# Exploring a minibinder against ribosomal protein uS9

The target is small ribosomal subunit protein uS9: MAENQNYGTGRRKSSSARVFIKPGSGKIVINQRELDVYFGRETSRMIVRQPLELVELTDKLDLYVTVKGGGISGQAGAIRHGITRALIEYDETLRPALRAAGFVTRDARRVERKKIGLHKARRRPQYSKR

The starting design is a 65-residue minibinder: AMSRQERMDMLRMFIRFLRAFLQRQLAGEAAEEMEENGPENYFSPQENAEAIAEWEARLRALEAQ

Here is the predicted structure of the unmutated complex.
């Protein structure tokens, strides 16, 4: 009876979001409304879609999101972070691309401990999207 | 636009998942998630309990239709 869903959370400013993903056909629901109804601004909708488009899963997952607090831009950022973390839980091989695009919120203001070996992840160990 | 049945199914999924997660928080078994993900991704047990209560109320309202 394992439900096939993954979960990610995100915050930006005073906004907080919970993101649930499951296999589907590309539905994005936010606070029980469709993405286009919830965010009237195109830039906010683009921000929400970015991680899915980057990894080419837009048509393969359904997203269910709850978000509260903050303003529109904070909410869109919180949702993007939550989507990104849910995608990484869904498929760890997506992490390098999502990090390279800057969607991983903990991209470390505290640096990556610059002191030593910097991350060896060449960021594109094998970009085989073909 | 979600149908009433789709909304109910979504709420049931949310409630089931978050109840299990909340139990782990209350037992102290979710500390590594806060440590690994940082405070910006942590939802307190109270925040999670409030979300569950909201979802349960909405589910009951839908069931009454």
């Amino acid at each position: 009876m394992a439900e096939n869903q993954n979960y990610g959370t995100g915050r930006r400013k005073s906004s907080s979001a919970r993101v649930f993903i499951k296999p589907g056909s590309g539905k994005i629901v936010i606070n029980q409304r469709e993405l286009d109804v919830y965010f009237g601004r195109e830039t906010s909708r683009m921000i929400v879609r970015q991680p899915l488009e980057l990894v080419e899963l837009t048509d393969k997952l359904d997203l269910y999101v709850t978000v509260k607090g903050g303003g529109i831009s904070g909410q869109a950022g919180a949702i993007r972070h939550g989507i990104t973390r849910a995608l990484i839980e869904y498929d760890e091989t997506l992490r390098p691309a999502l990090r390279a695009a800057g969607f991983v919120t903990r991209d470390a203001r505290r640096v990556e401990r610059k002191k030593i070996g910097l991350h060896k992840a060449r960021r594109r160990p094998q970009y085989s999207k073909r | 636009a979600m149908s009433r049945q789709e909304r109910m199914d979504m709420l049931r999924m949310f409630i089931r998942f978050l109840r299990a997660f909340l139990q782990r928080q209350l037992a102290g078994e979710a500390a590594e998630e806060m440590e690994e993900n940082g405070p910006e991704n942590y939802f307190s047990p109270q925040e999670n309990a409030e979300a569950i209560a909201e979802w349960e109320a909405r589910l009951r309202a839908l069931e009454a239709q």

The site lies mostly on the target's strands, where aromatic Tyr7, Phe20 and Tyr64 join polar Thr9, Arg11, Ser16 and Arg18. Target loops and the helical residue Arg85 also contribute. The binder starts with helix 1 across the aromatic patch and the loop between helices 2 and 3 against the polar one.

All structures and outcomes here are computed rather than measured, so real binding may differ. Each round modifies the running best and is compared with it.

## Round 1: Position 1

Q: What does changing alanine 1 to serine do at the binder's N-terminus?

A: The variant ranks better and becomes the running best. Ala1 only grazes target Glu34, whereas Ser1 rests against it. A small hydroxyl group may suit this acidic neighbour, although no hydrogen bond is evident.

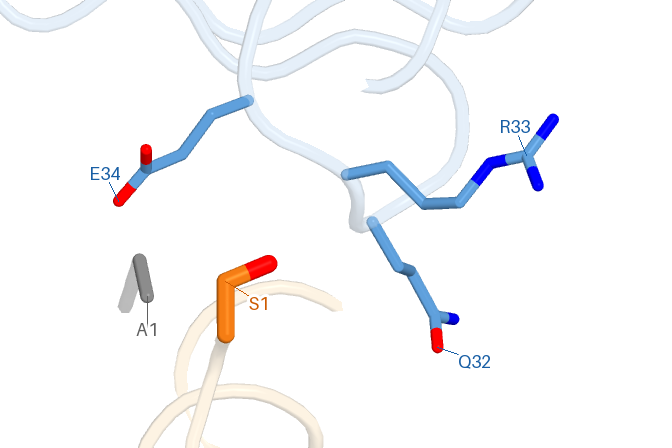
Alanine 1 to serine, with the old side chain in gray, the new one in orange and target Gln32, Arg33 and Glu34 in blue. Dashes in these pictures mark polar contacts in a single prediction; some don't hold up in repeat predictions, and the text doesn't count them.

## Round 2: Positions 10 and 36

Q: What follows from methionine 10 to alanine in helix 1, together with glutamate 36 to glutamine in helix 2?

A: Predicted affinity falls sharply, and neither replacement is kept. Met10 lies against target Gln32 and Tyr64, while alanine reaches only Tyr64. Position 36 loses a faint contact with target Arg110. The binder shifts, bringing its Leu11 against target Gln32. Lost methionine packing is a plausible cause, but the two replacements are not tested separately.

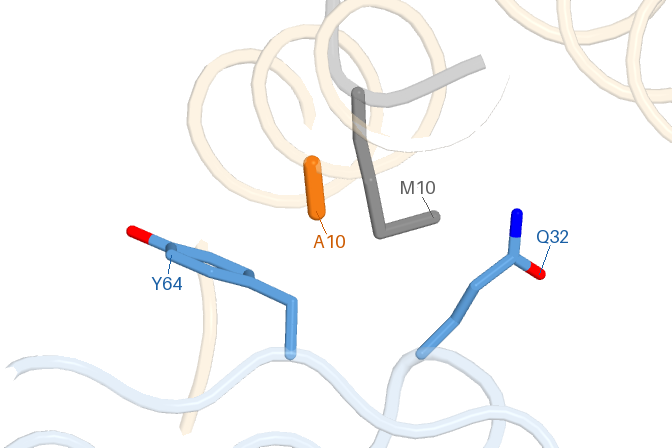
Methionine 10 to alanine, beside target Gln32 and Tyr64.

## Round 3: Position 17

Q: How does phenylalanine 17 to leucine fare in helix 1?

A: It ranks far better and is carried forward. Phe17 contacts target Met1, Gln5, Tyr7 and Phe20, and leucine retains Gln5 and Phe20. As the binder repositions, its Phe21 meets target Tyr7, while its Arg16 and Tyr42 hydrogen-bond to target Gln5 and Arg85, respectively. Binder Asn41 stops pressing against target Arg85, and Tyr42 loses a backbone hydrogen bond to target Arg11.

The smaller hydrophobic side chain may let the helix settle more comfortably on a patch already rich in rings.

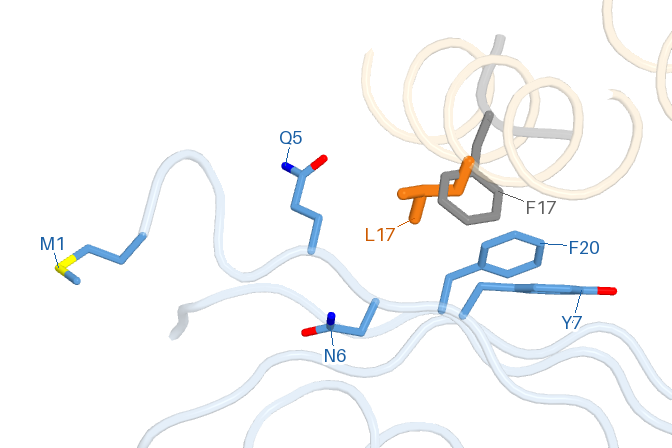
Phenylalanine 17 to leucine, among target Met1, Gln5, Asn6, Tyr7 and Phe20.

## Round 4: Position 43

Q: What about phenylalanine 43 to glutamine, in the loop after helix 2?

A: This is a much poorer predicted binder, so Phe43 stays. The ring lies against target Thr9, Ser16 and Arg18. Glutamine still touches Arg18 and hydrogen-bonds to Thr9, Ser16 and the backbone of target Ala17. Other contacts rearrange, with binder Met13 and Arg16 losing their hold on target Gln5.

Polar groups must shed water to pair up, so the new hydrogen bonds may repay too little for losing a broad, flat ring.

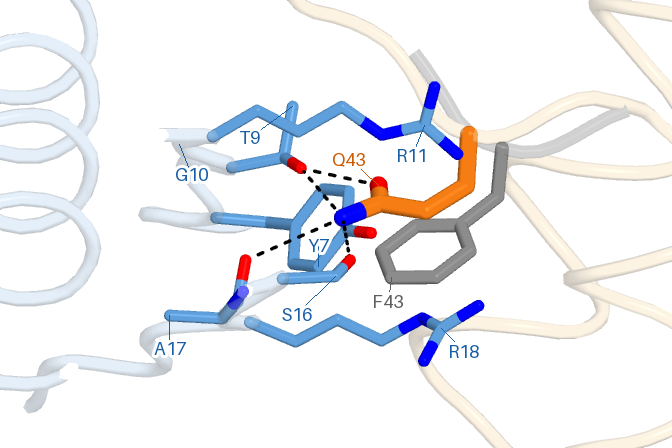
Phenylalanine 43 to glutamine, with target residues including Thr9, Ser16, Ala17 and Arg18.

## Round 5: Positions 11 and 18

Q: How do leucine 11 to tyrosine and leucine 18 to valine perform together in helix 1?

A: The pair outperforms the running best in silico, and both are kept. Leu11 has no consistent partner, but the longer tyrosine hydrogen-bonds to target Gln32. Val18 preserves leucine's contact with target Tyr7 and adds Phe20. Meanwhile, binder Phe21 leaves target Tyr7 and binder Trp55 leaves target Phe20. Either replacement, or both, could account for the gain.

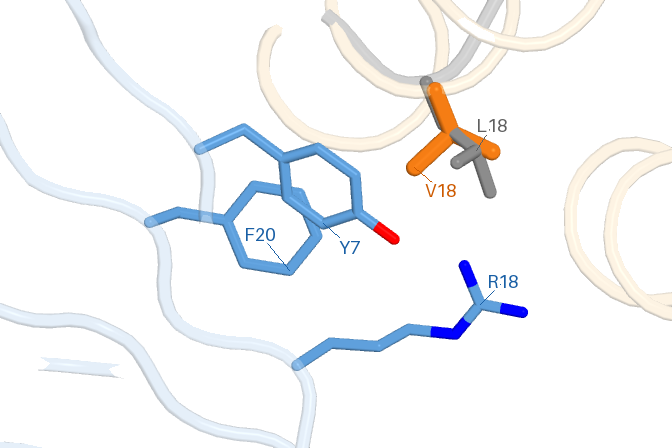
Leucine 18 to valine, near target Tyr7, Arg18 and Phe20.

## Round 6: Position 40

Q: What is the effect of glutamate 40 to alanine in the binder's loop?

A: The predicted effect is negative, and Glu40 remains. This position's backbone hydrogen bond moves from target Arg11 to Arg85. Binder Asn41 gives up target Thr9 and His81 for Tyr7, and new contacts from binder Glu36 and Pro39 fail to compensate. Although Glu40 bonds through backbone, its side chain may influence how the loop lies.

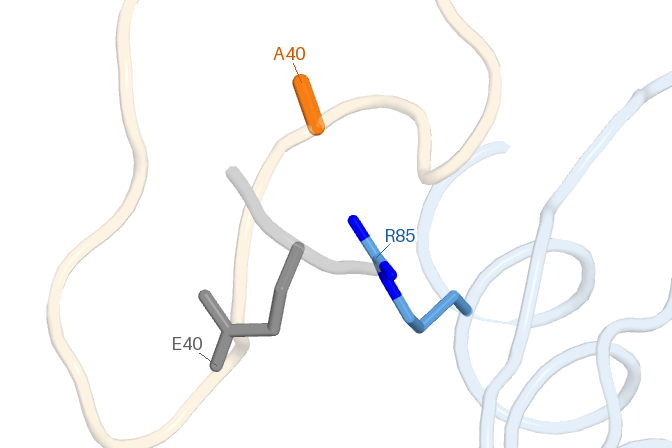
Glutamate 40 to alanine near target Arg85, with the old binder superimposed on the new pose.

## Round 7: Position 16

Q: Does arginine 16 to serine, in helix 1, change the ranking?

A: It ranks about the same and is not adopted. Arg16 forms a salt bridge with target Glu3 and a hydrogen bond with target Gln5, while serine merely brushes target Ala2. Those polar links appear to add little, perhaps because water competes for them.

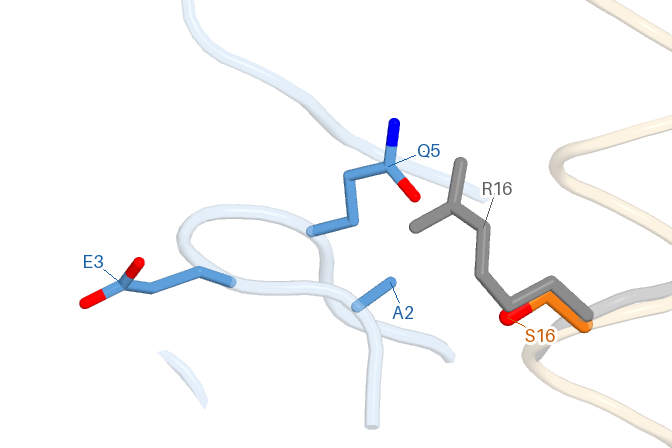
Arginine 16 to serine, beside target Ala2, Glu3 and Gln5.

## Round 8: Position 47

Q: What happens with glutamate 47 to isoleucine in helix 3?

A: Predicted affinity holds roughly steady, and the running best stands. Both side chains only skim target Arg18, so isoleucine probably finds little surface to bury against. New contacts from binder Arg16 and Leu17 to target Ala2 and Asn6 bring no clear benefit.

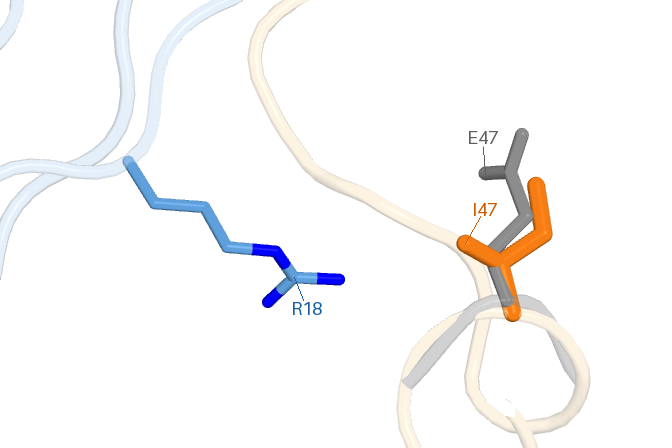
Glutamate 47 to isoleucine, near target Arg18.

## Round 9: Position 43

Q: How does the loop respond to phenylalanine 43 to arginine?

A: The variant ranks far worse and is dropped. Phenylalanine sits against target Thr9, Ser16 and Arg18, but with arginine the binder cannot be placed reliably, leaving its contacts unknown. Repulsion from target Arg18 is possible, though the glutamine result suggests that losing the ring is the shared problem.

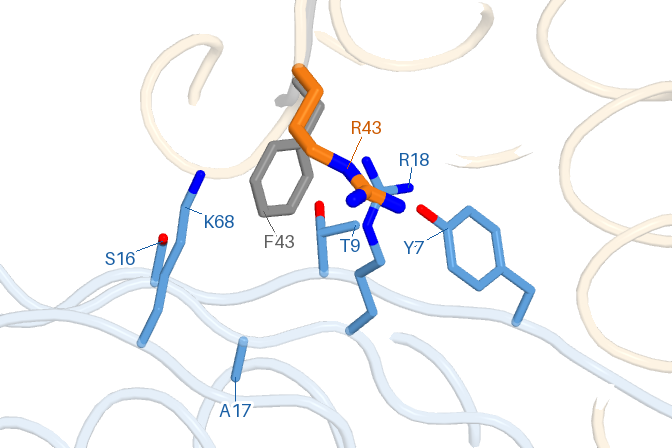
Phenylalanine 43 to arginine, overlaid on the earlier design's pose near target Thr9, Ser16, Arg18 and Lys68.

## Round 10: Position 17

Q: With Tyr11 and Val18 now in helix 1, what does reverting leucine 17 to phenylalanine do?

A: It underperforms in silico, so Leu17 stays. Both residues touch target Tyr7 and Phe20, but the ring trades target Gln5 for Asn6. Binder Met13 and Arg16 also lose Gln5, and the salt bridge from binder Glu6 to target Lys27 breaks. Binder Glu40 pairs with target Arg106, while binder Glu33 approaches the like-charged target Glu89. As in round 3, the ring's bulk may hinder the helix's fit.

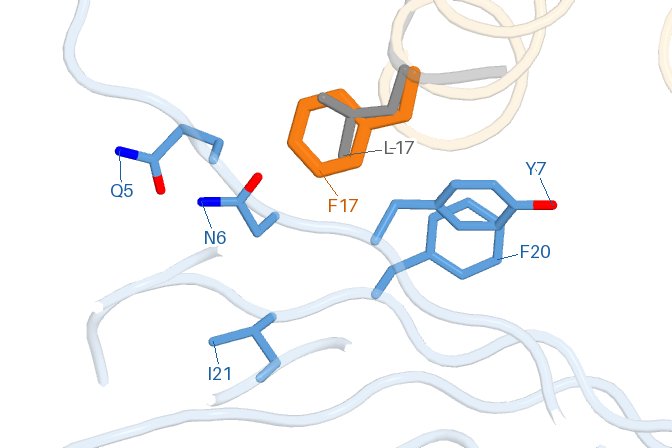
Leucine 17 to phenylalanine, among target Gln5, Asn6, Tyr7 and Phe20.

## Round 11: Position 14

Q: Where does phenylalanine 14 to methionine, in helix 1, leave the design?

A: It ranks about level, and Phe14 is retained. The ring spans target Phe20, Tyr64 and Thr66, while methionine contacts just Phe20. A flexible hydrophobic side chain seems sufficient here.

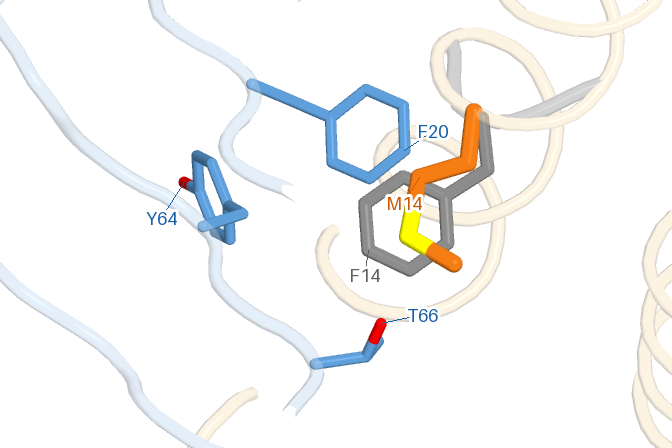
Phenylalanine 14 to methionine, with target Phe20, Tyr64 and Thr66.

## Round 12: Position 46

Q: What comes of glutamine 46 to glutamate in helix 3?

A: The predicted effect is neutral, and the replacement is set aside. Neither residue keeps contact with the target, so the added charge has no evident partner. Elsewhere, binder Leu17 picks up target Asn6.

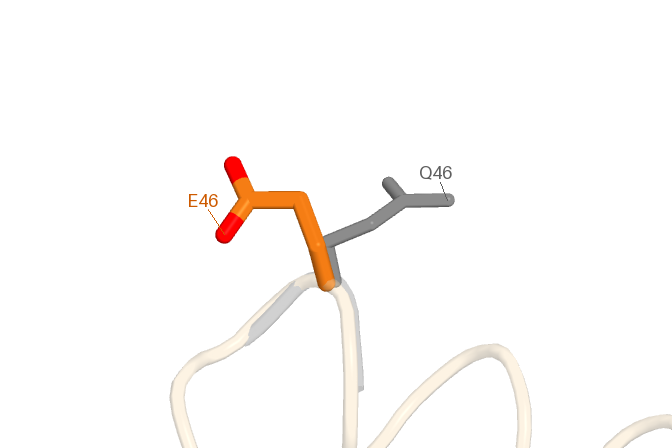
Glutamine 46 to glutamate, with no target residue near enough to show.

## Round 13: Position 58

Q: Does reversing a charge in helix 3, arginine 58 to glutamate, matter?

A: Predicted affinity is essentially unchanged, so Arg58 stays. Arginine has only a glancing contact with target Gln32, and glutamate has no lasting one. The position is probably too peripheral for its charge to count.

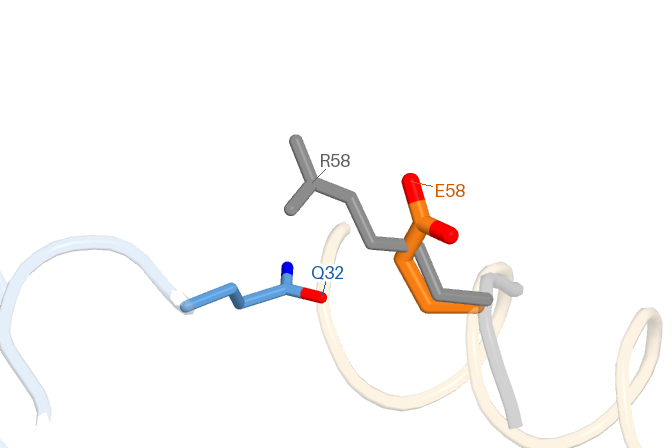
Arginine 58 to glutamate, near target Gln32.

## Round 14: Position 16

Q: How does helix 1 take arginine 16 to isoleucine?

A: The variant performs comparably in silico and is not kept. Arginine's links to target Glu3 and Gln5 disappear, and the branched hydrocarbon finds no stable partner. This again suggests that those links are dispensable.

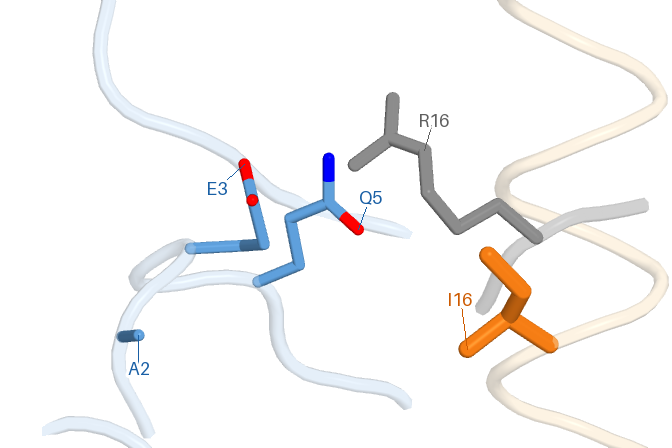
Arginine 16 to isoleucine, with target Ala2, Glu3 and Gln5.

## Round 15: Position 16

Q: What does an aromatic replacement, arginine 16 to phenylalanine, do at the same spot?

A: It ranks alongside the running best, which keeps Arg16. The ring just brushes target Gln5, in place of arginine's bonds to Glu3 and Gln5. Small polar, branched and aromatic side chains all appear tolerated here.

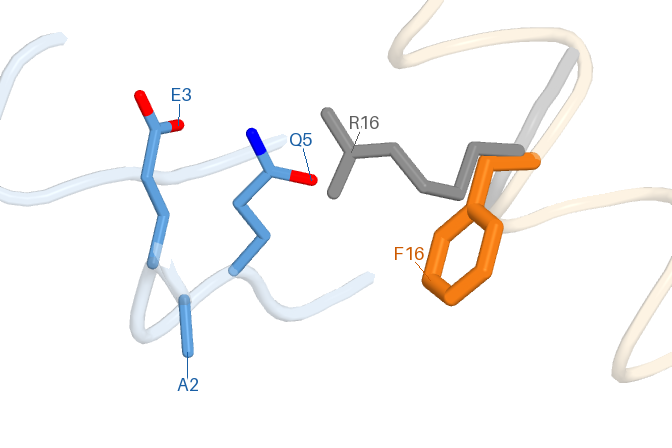
Arginine 16 to phenylalanine, near target Ala2, Glu3 and Gln5.

## Round 16: Position 37

Q: What results from asparagine 37 to glutamate in helix 2?

A: This is a similar predicted binder, so Asn37 remains. Asparagine lightly touches target Arg85, whereas glutamate forms a salt bridge with target Arg95. The cost of drawing both charges out of water may offset their attraction.

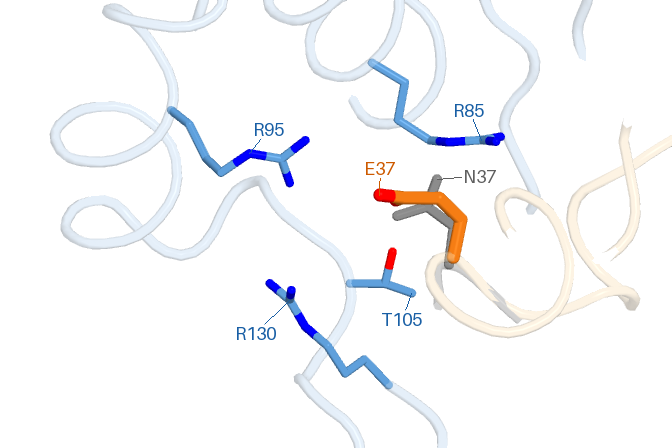
Asparagine 37 to glutamate, with target Arg85, Arg95, Thr105 and Arg130.

## Round 17: Position 40

Q: How does glutamate 40 to proline play out in the loop?

A: Predicted affinity falls, and the running best stands. The backbone hydrogen bond switches from target Arg11 to Arg85, and binder Asn41 again exchanges target Thr9 and His81 for Tyr7. Binder Pro39 and Tyr42 gain backbone bonds to target Arg85 and Thr9, respectively. Since alanine causes much the same rearrangement, losing glutamate is a likelier explanation than proline's rigidity.

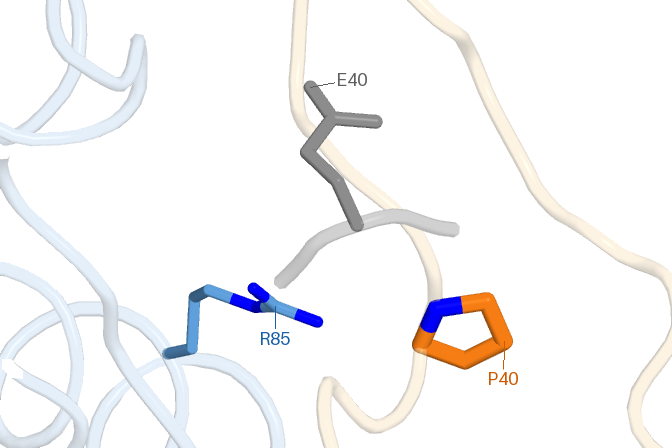
Glutamate 40 to proline near target Arg85, with the old binder superimposed on the new pose.

## Round 18: Position 36

Q: What does glutamate 36 to asparagine do in helix 2?

A: The ranking hardly moves, and Glu36 is kept. Both residues make only marginal contact with target Asp107. This tolerance hints that the Met10 replacement drives the loss in round 2, although that round uses glutamine here.

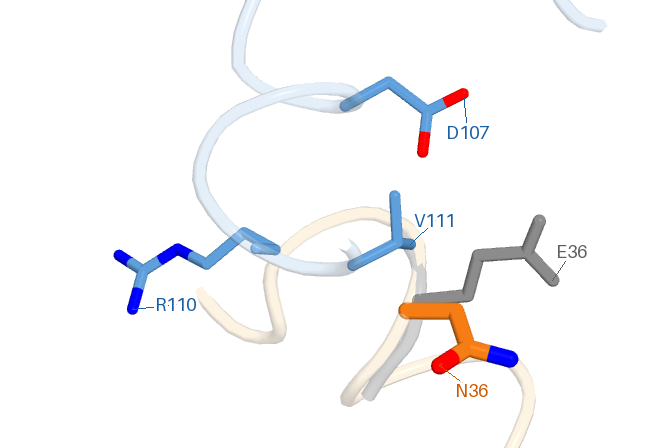
Glutamate 36 to asparagine, near target Asp107, Arg110 and Val111.

## Round 19: Positions 14 and 17

Q: How do phenylalanine 14 to tyrosine and leucine 17 to isoleucine fare together in helix 1?

A: The pair ranks worse and is not carried forward. Position 14 still meets target Phe20, Tyr64 and Thr66, and position 17 still meets target Gln5, Tyr7 and Phe20. Binder Phe43 even adds target Ala17. These contacts do not explain the decline, and neither the added hydroxyl nor the altered branching can be singled out.

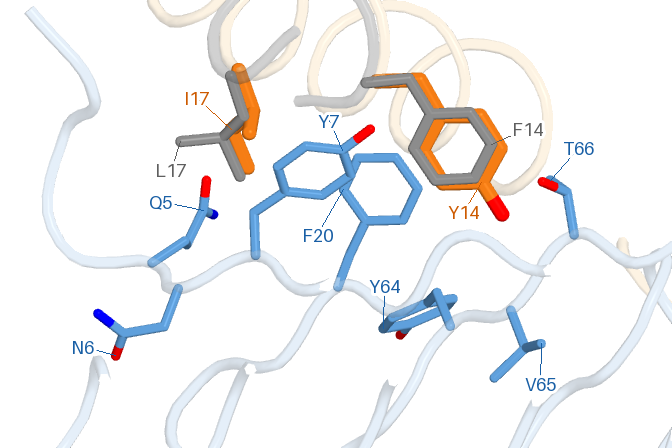
Phenylalanine 14 to tyrosine and leucine 17 to isoleucine, with target Gln5, Tyr7, Phe20, Tyr64 and Thr66.

## What this target wants from a binder

The best design overall combines alanine 1 to serine, leucine 11 to tyrosine, phenylalanine 17 to leucine and leucine 18 to valine. It ranks far better than the start, and its interface is predicted with confidence.

Its sequence is: SMSRQERMDMYRMFIRLVRAFLQRQLAGEAAEEMEENGPENYFSPQENAEAIAEWEARLRALEAQ

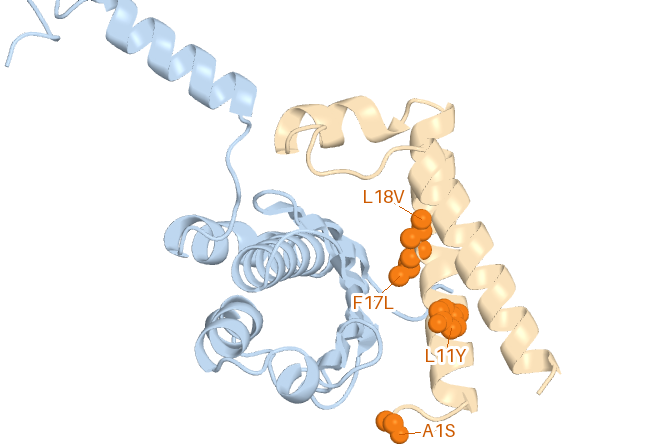
The final complex, with the target in pale blue, the binder in pale orange and side chains that differ from the start as orange spheres.

The predictions favor a hydrophobic face on binder helix 1, where Met10, Met13, Phe14, Leu17 and Val18 cover the target's Tyr7, Phe20 and Tyr64. Fit seems to matter more than bulk: leucine outranks phenylalanine at binder position 17 in both comparisons, and position 14 accepts methionine. Binder Tyr11, reaching target Gln32, is favored together with Val18, and serine is preferred to alanine at position 1.

In the binder's loop, the predictions favor the Phe43 ring against target Thr9, Ser16 and Arg18. They also favor Glu40, which may keep the loop aligned with target Thr9 and Arg11. By contrast, the single replacements tried at binder positions 16, 36, 37, 46, 47 and 58 make little difference, even when a salt bridge appears or disappears.

On this computed evidence, the binder should avoid glutamine or arginine at 43, alanine or proline at 40, and phenylalanine at 17. The pairings of Ala10 with Gln36 and of Tyr14 with Ile17 are also disfavored.